# Interface mutations in a nanobody designed against a Pseudomonas YlbF family regulator

The starting design was a nanobody (VHH) modelled against a largely helical surface of its target, a YlbF family regulator from Pseudomonas. Every structure and outcome described here was computed, and none was measured.

Target sequence: MNIIALKQSAIDLREKLDFYKDKEPAAIALYQQLEHLISAAERGVFKEKMQARDIPGYRTFVESNLEQYSDLSKAYNNFFIELNDGRKSQAFEMLQEMLRKSRL

Starting design: QVQLVESGGGLVQPGGSLRLSCAASGFTVSDSNMTWVRQAPGKGPEWIAVILPGGQTARTDSTKGRFTISRDNAKNTLYLQMTSLKPEDTALYYCAKEDDDTRKFTYRGPGTQVTVSS

A model of the two together, with the target as the first chain:
Amino acid sequence: MNIIALKQSAIDLREKLDFYKDKEPAAIALYQQLEHLISAAERGVFKEKMQARDIPGYRTFVESNLEQYSDLSKAYNNFFIELNDGRKSQAFEMLQEMLRKSRL
Amino acid sequence: QVQLVESGGGLVQPGGSLRLSCAASGFTVSDSNMTWVRQAPGKGPEWIAVILPGGQTARTDSTKGRFTISRDNAKNTLYLQMTSLKPEDTALYYCAKEDDDTRKFTYRGPGTQVTVSS
Repeated sequence: MNIIALKQSAIDLREKLDFYKDKEPAAIALYQQLEHLISAAERGVFKEKMQARDIPGYRTFVESNLEQYSDLSKAYNNFFIELNDGRKSQAFEMLQEMLRKSRL
Repeated sequence: QVQLVESGGGLVQPGGSLRLSCAASGFTVSDSNMTWVRQAPGKGPEWIAVILPGGQTARTDSTKGRFTISRDNAKNTLYLQMTSLKPEDTALYYCAKEDDDTRKFTYRGPGTQVTVSS
């Protein structure tokens, strides 16, 4: 688990949630679900990855119009990836390779 | 129990379009790393596209942007939109889910056949 990347992703996600909470009621709900994890990540206290199914907020995200905000979506996705230690996944390696090849 | 069932394949003329579906049960598609793979007769498997839980995607260069991965979270279904189909696209297409513990695409469906022929 990359503790530095996890901390930075938490800081970024908090900033976006703070911006959107005054605009979108669903952002308040998402913030309430994630705040304890964001705080723990900012403090560097995570010992091991979370299973994808245990990371909250995705249902709130997709059942509302929050997906339309690309900056919030990216921030949530980055936080999810770092919490899940997702950089070690076959999918993440495939995504990076496909993106690299498409730019050649 | 993880299950994946593909549909939407068939016989299509060159230049045609198809949308493949992958109906999932026993897990949530939107929480999962998902991919489409194709296997032509006598060839090895080829990764077509990948989608991550936050919706980030990438696709293989070999299809020249003609195939797009997407999902419908309400229906728990993954899609592959194929356009400008060519005879070389003839293959068995299947979806796969990454196992969160092993980090490998170990769960897959039986596939749906796509045949592009005049």

Numbering is sequential along each chain and follows no antibody scheme. All mutations were in the binder, and their contact partners are target residues.

The binder's CDR2 residues V50, L52 and A58, with framework W47, covered a hydrophobic patch formed by target A91, M94, L95, M98 and L99. CDR1 lay against target Y58. CDR3 met a more polar region, hydrogen bonding around target K49, N84 and Q90. Each trial was made from, and compared with, the best design at that point, termed the reference.

## The CDR2 and CDR3 contacts

Trial 1 introduced L52→I + R103→E. L52 had rested on target A91 and L95, while R103 had lain against K49 and S89 and hydrogen bonded to N84, D85 and Q90. The variant came out behind in the prediction. I52 shifted to target N77 and I81, and E103 kept the backbone bond to Q90 but lost those to N84 and D85. That loss may have outweighed relief of the charge repulsion with K49, although the two mutations were not separated.

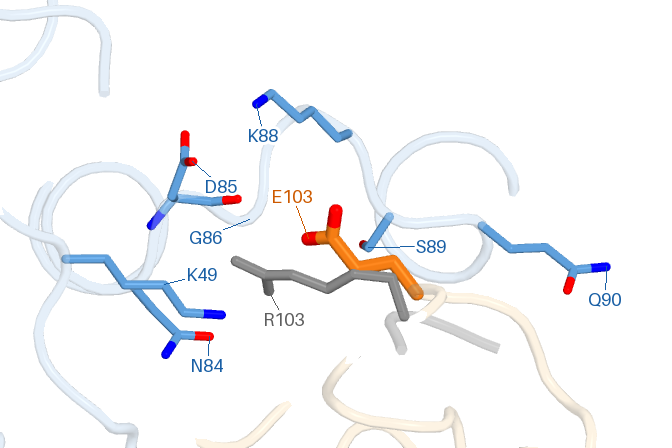
R103→E near target K49, N84 and D85, with the old side chain in gray, the new one in orange and target residues in blue. Only one of the repeated predictions is pictured each time, with dashes for its possible hydrogen bonds; only those that persist from model to model count as bonds in the text.

Trial 2, Q56→F + D101→E, replaced residues that hydrogen bonded to target N77 and Q51, respectively. Predicted affinity was essentially unchanged, and the reference was kept. F56 lay against N77, L95 and L99, whereas E101 found no stable partner. New nonpolar contact may have offset the lost hydrogen bonds.

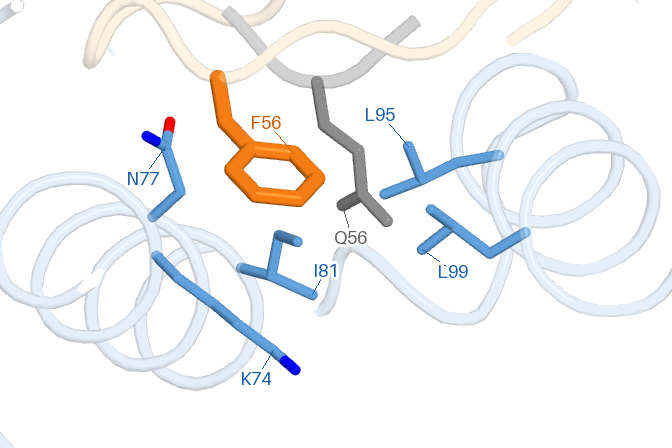
Q56→F beside target N77, L95 and L99.

In trial 3, E98→D + F105→H altered two neighbors of target Q90. E98 had hydrogen bonded to the backbone of Q90 and A91, and the F105 ring had covered Q90, A91 and M94. The calculation strongly disfavored the pair and gave no reliable binding pose. The shorter aspartate may have failed to reach the backbone, or histidine may have been too polar for this surface.

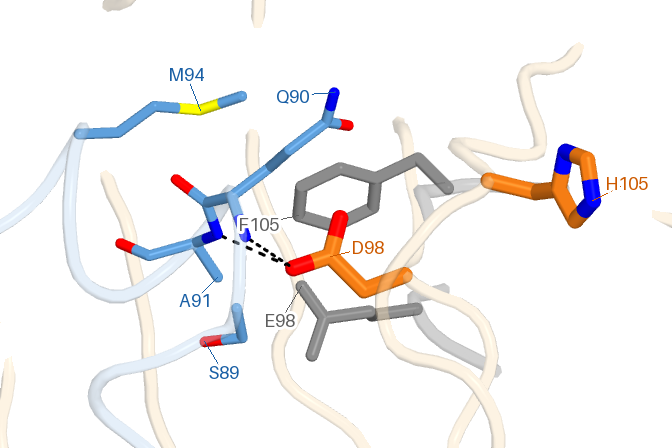
E98→D + F105→H with target S89, Q90, A91 and M94.

Trial 4 tested T57→V + R59→Y. T57 had only grazed target L95 and L99, as R59 had M98. The variant came out level in the prediction and was not retained. Both new side chains remained marginal to the interface, which probably explained their lack of effect.

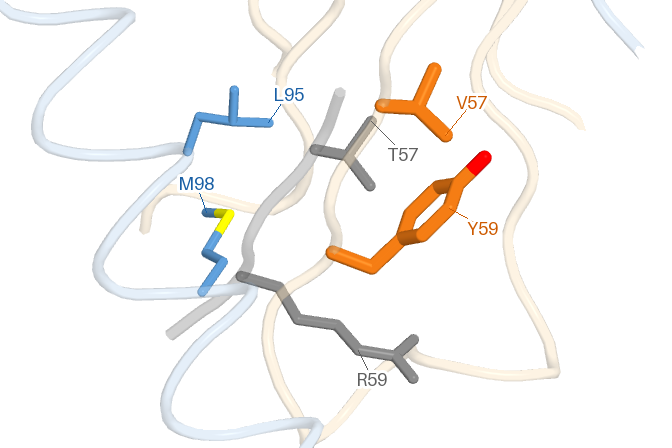
T57→V + R59→Y near target L95 and M98.

Trial 5 made the single mutation A58→Y, at an alanine nestled against target L95, M98 and L99. By the model, this variant was far less likely to bind. It could not be placed on the target with confidence, suggesting that a space suited to a methyl group could not accept an aromatic ring.

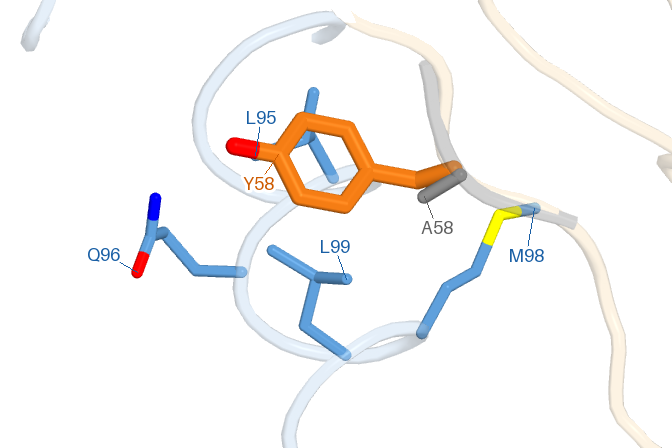
A58→Y, laid onto the reference pose, among target L95, M98 and L99.

## The CDR1 edge and the central contacts

Trial 6 combined D31→F + T57→M. D31 had skimmed target A52, R53, Y58 and F80, and T57 lay at the fringe of L95 and L99. Predicted affinity increased, and the variant became the reference. F31 settled against target Y58, binder V50 gained contact with M94, and M57 stayed peripheral. The pairing of aromatic rings offered a plausible explanation, but D31→F was not tested alone.

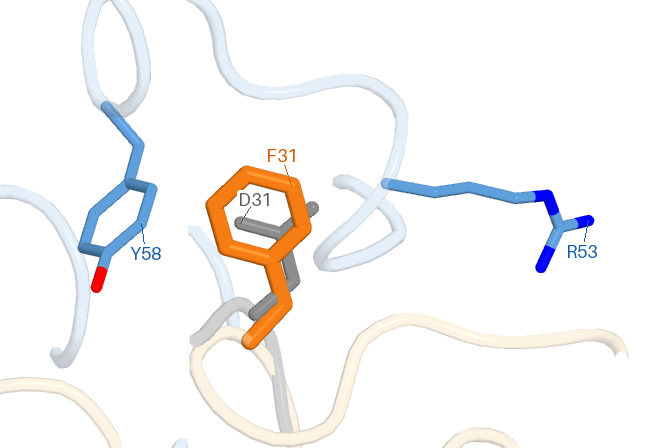
D31→F beside target R53 and Y58.

Trial 7, A58→F + E98→Q, changed the alanine facing target L95, M98 and L99 and the glutamate bonded to the Q90 and A91 backbone. It fell far behind in the prediction, with no dependable pose. Phenylalanine may have crowded the helix, and the neutral amide may have been a poorer partner for backbone NH groups than a carboxylate.

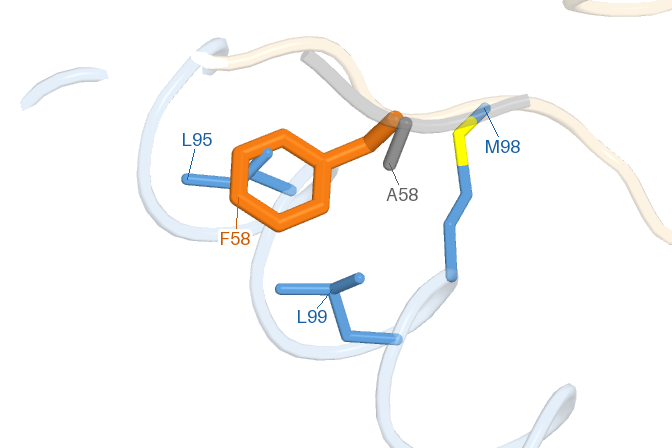
A58→F, laid onto the reference pose, with target L95, M98 and L99.

Trial 8 introduced V50→A + R103→N. V50 had touched target A91, M94 and L95, and R103 had hydrogen bonded to N84 and D85. Predicted affinity decreased sharply, and the binder's placement became uncertain. Both side chains were shortened, so a gap over the hydrophobic patch, insufficient reach toward N84, or both could have been responsible.

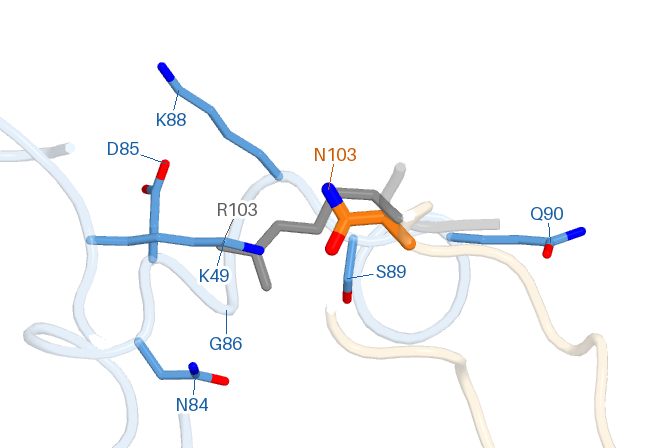
R103→N near target K49, N84, D85 and S89.

In trial 9, R103→L alone replaced the arginine that contacted target K49, N84, D85 and S89. The calculation disfavored it. L103 touched S89 and formed a backbone bond to Q90, but the bonds to N84 and D85 disappeared. Binder D100 also lost its salt bridge and hydrogen bond to K49, and binder P53 left F80. Position 103 therefore appeared to need a side chain capable of hydrogen bonding.

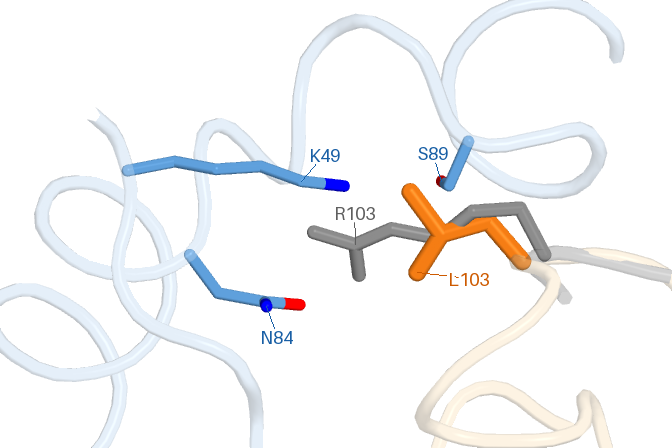
R103→L with target K49, N84 and S89, the old binder laid onto the new pose.

## The hydrophobic patch and its rim

Trial 10 made S30→W + L52→W + R59→V. S30 had hydrogen bonded to target Y58, L52 had covered A91, F92 and L95, and R59 had brushed M98. The model rated this variant much less likely to bind. W30 spread over target Y58, F61 and V62 without the hydrogen bond, W52 reached I81, F92 and L95, and V59 stayed marginal. Binder A58 lost L95 and L99, suggesting that the added bulk disturbed the close fit of CDR2.

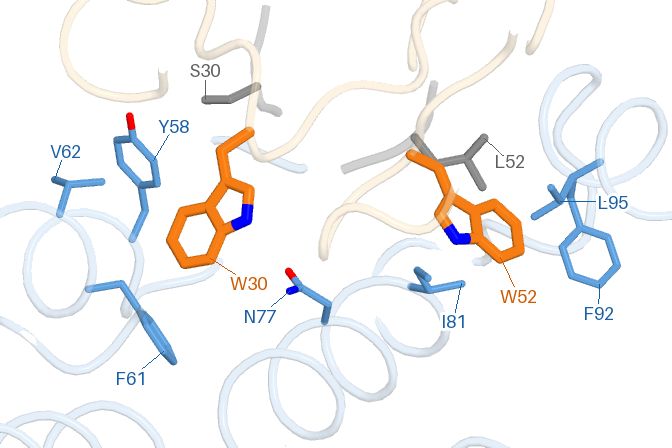
S30→W + L52→W with target Y58, F61, V62, I81, F92 and L95.

Trial 11 paired T35→K + V50→F. T35 had scarcely met target M94, whereas V50 sat on A91, M94 and L95. The result was a large decrease in predicted affinity. K35 made no lasting contact, F50 lost L95, and binder A58 again parted from L95 and L99. The ring may have propped the surfaces apart, though a charge introduced beside the patch could also have contributed.

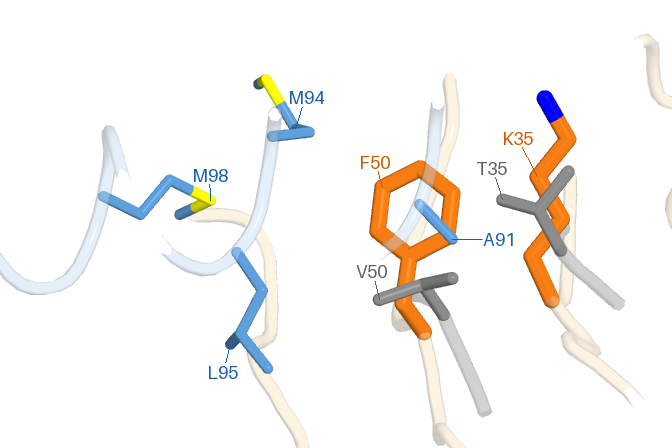
T35→K + V50→F near target A91, M94, L95 and M98.

Trial 12, M57→W, enlarged a residue in only glancing contact with target L95 and L99. The calculation showed no clear preference, so M57 was kept. W57 merely skirted L95, consistent with a position directed largely away from the interface.

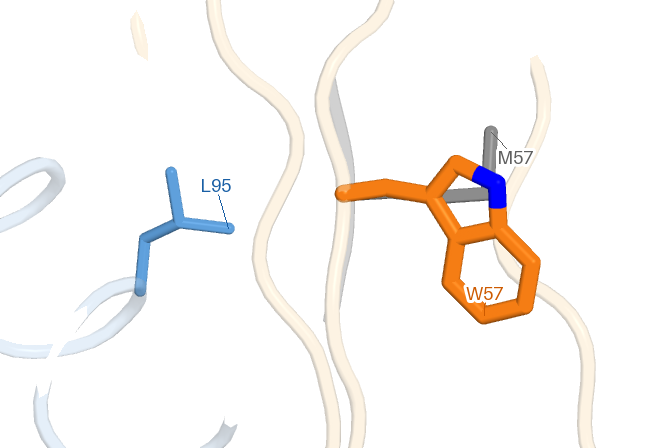
M57→W beside target L95.

Trial 13 introduced G54→L, at a glycine that had hardly contacted target N77. The variant came out ahead in the prediction and became the reference. L54 lay against target Y58, Y76, N77 and F80, and binder F31 gained A52 and R53. Filling this largely aromatic site apparently outweighed losses elsewhere, including the salt bridge from binder D100 to K49.

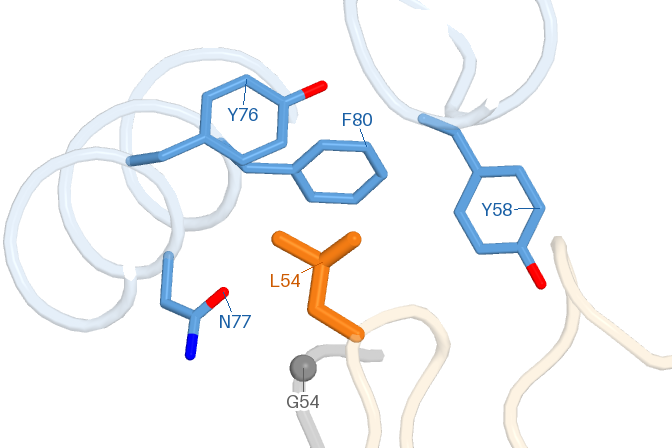
G54→L among target Y58, Y76, N77 and F80.

## The polar loop and the adjoining helix

Trial 14 tested S30→R + M57→T + R103→Q. S30 had touched target Y58, M57 was peripheral, and R103 had bonded to N84 and Q90 close to the positively charged K49. Predicted affinity stayed about the same, and the reference stood. R30 still met Y58, T57 remained peripheral, and Q103 bonded to the backbone of N84, D85 and Q90. Binder F31 lost Y58 and V50 lost M94. A positive charge at position 103 thus seemed dispensable.

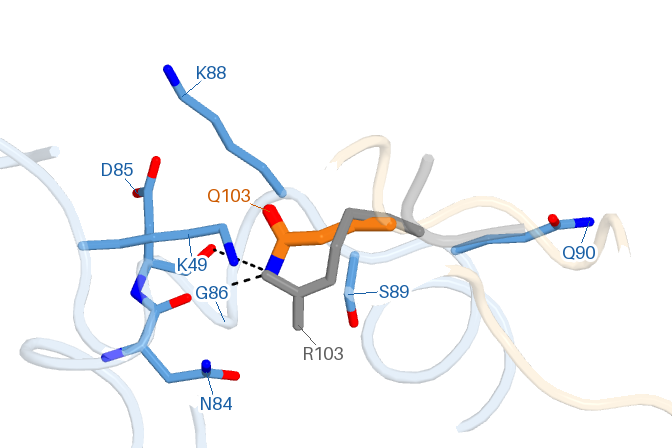
R103→Q with target K49, N84, D85 and Q90.

Trial 15 combined F31→Y + V50→Y + R103→K. F31 had contacted target A52, R53 and Y58, V50 had covered A91, M94 and L95, and R103 had bonded to N84 and Q90. The combination was heavily disfavored by the calculation. Y31 kept only Y58, while K103 preserved the arginine's hydrogen bonds. Y50 shifted to M94 and M98, and binder L52 and A58 lost contacts with the patch. Crowding at position 50 was a likely cause, although this trial did not isolate it.

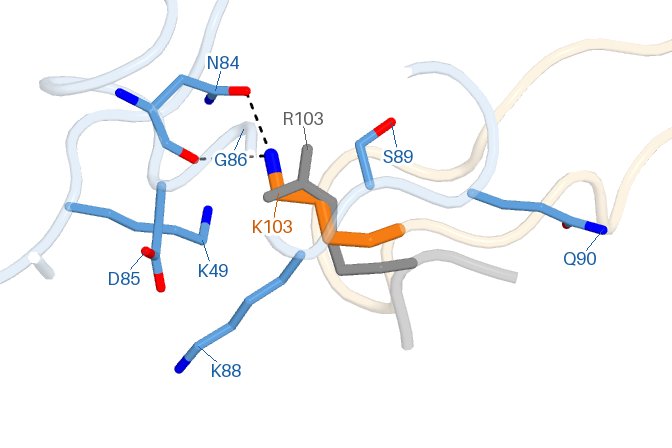
R103→K near target K49, N84, K88 and S89.

Trial 16 made N33→L + R59→F + F105→L. N33 had rested on target A91, R59 had grazed M98, and F105 had spanned Q90, A91 and M94. Binding became far less likely, by the model, and no trustworthy pose emerged to explain why. Since position 59 had tolerated tyrosine, the two mutations facing A91 were the likelier causes.

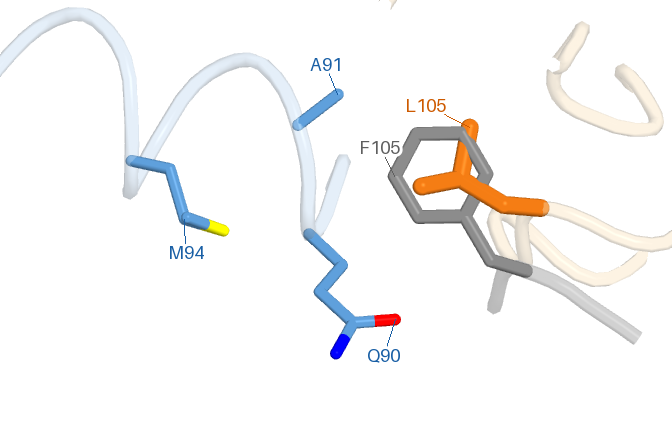
F105→L with target Q90, A91 and M94.

Trial 17 introduced D101→E + R103→Q + T106→A. D101 had by then only fleeting contact with target K49 and Q51, R103 bonded to N84 and Q90 beside K49, and T106 had no regular partner. The calculation favored this variant, which became the reference. E101 hydrogen bonded to Q51, Q103 bonded to the backbone of N84, D85 and Q90, and A106 remained unengaged. Binder Q56 also regained its bond to N77. Longer reach at 101 and less repulsion at 103 may have helped together, since each mutation had earlier appeared in a combination that brought no gain.

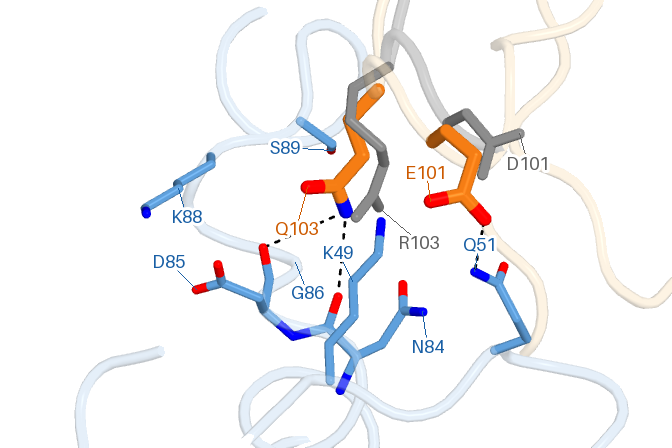
D101→E + R103→Q with target K49, Q51, N84 and D85.

Trial 18 tested V50→Y alone, replacing the valine on target A91 and L95. It came out far behind in the prediction. Y50 touched A91, M94, L95 and M98, but binder L52 lost A91, L54 lost F80 and Q56 lost L95. The tyrosine apparently gained its own contacts by displacing the rest of CDR2.

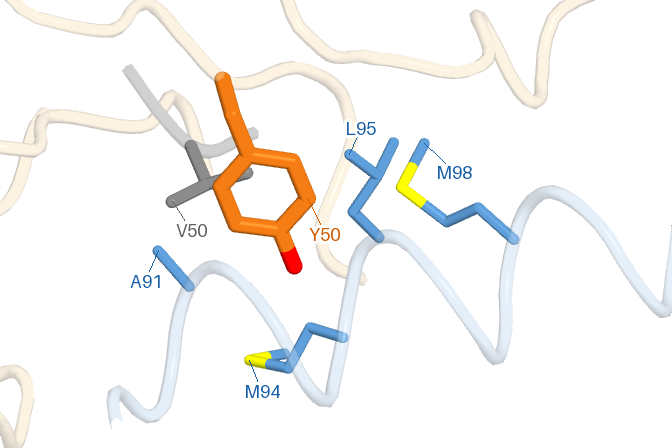
V50→Y against target A91, M94, L95 and M98.

## The interface as a whole

The best design was that of trial 17, carrying D31→F + G54→L + T57→M + D101→E + R103→Q + T106→A. It came out far ahead of the starting design in the prediction, and its interface was modelled with confidence.

Final design: QVQLVESGGGLVQPGGSLRLSCAASGFTVSFSNMTWVRQAPGKGPEWIAVILPLGQMARTDSTKGRFTISRDNAKNTLYLQMTSLKPEDTALYYCAKEDDETQKFAYRGPGTQVTVSS

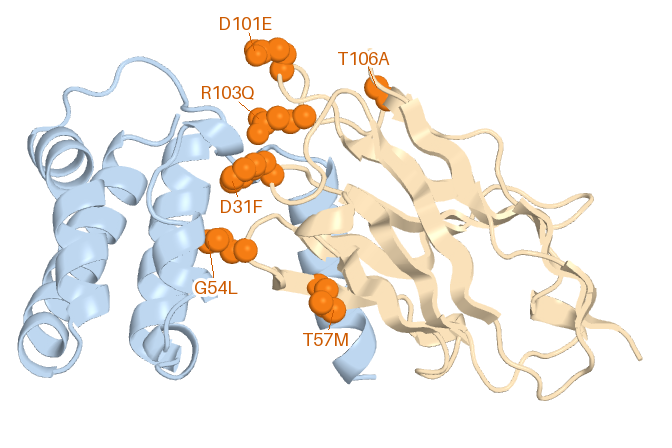
The final complex, with the target in pale blue, the binder in pale orange and side chains that differ from the start as orange spheres.

The predictions favored a binder that lay close against the target helix from A91 to L99, with valine at binder position 50, leucine at 52 and alanine at 58. Added hydrophobic bulk was favored beside this patch, around target Y58. The clearest case was leucine at 54, while phenylalanine at 31 was supported only in combination. Positions 57 and 59 appeared to contribute little.

In CDR3, the predictions favored long polar side chains: glutamate at 98 for the target's Q90 and A91 backbone, glutamate at 101 for Q51 in the final combination, and a hydrogen-bond donor such as glutamine at 103 for N84 and D85. They also favored retaining binder F105, although it and E98 were only ever changed alongside other residues. By the model, the changes to avoid were aromatic rings at 50 or 58, a nonpolar or possibly an acidic side chain at 103, and bulk that gained contacts at the expense of neighboring residues.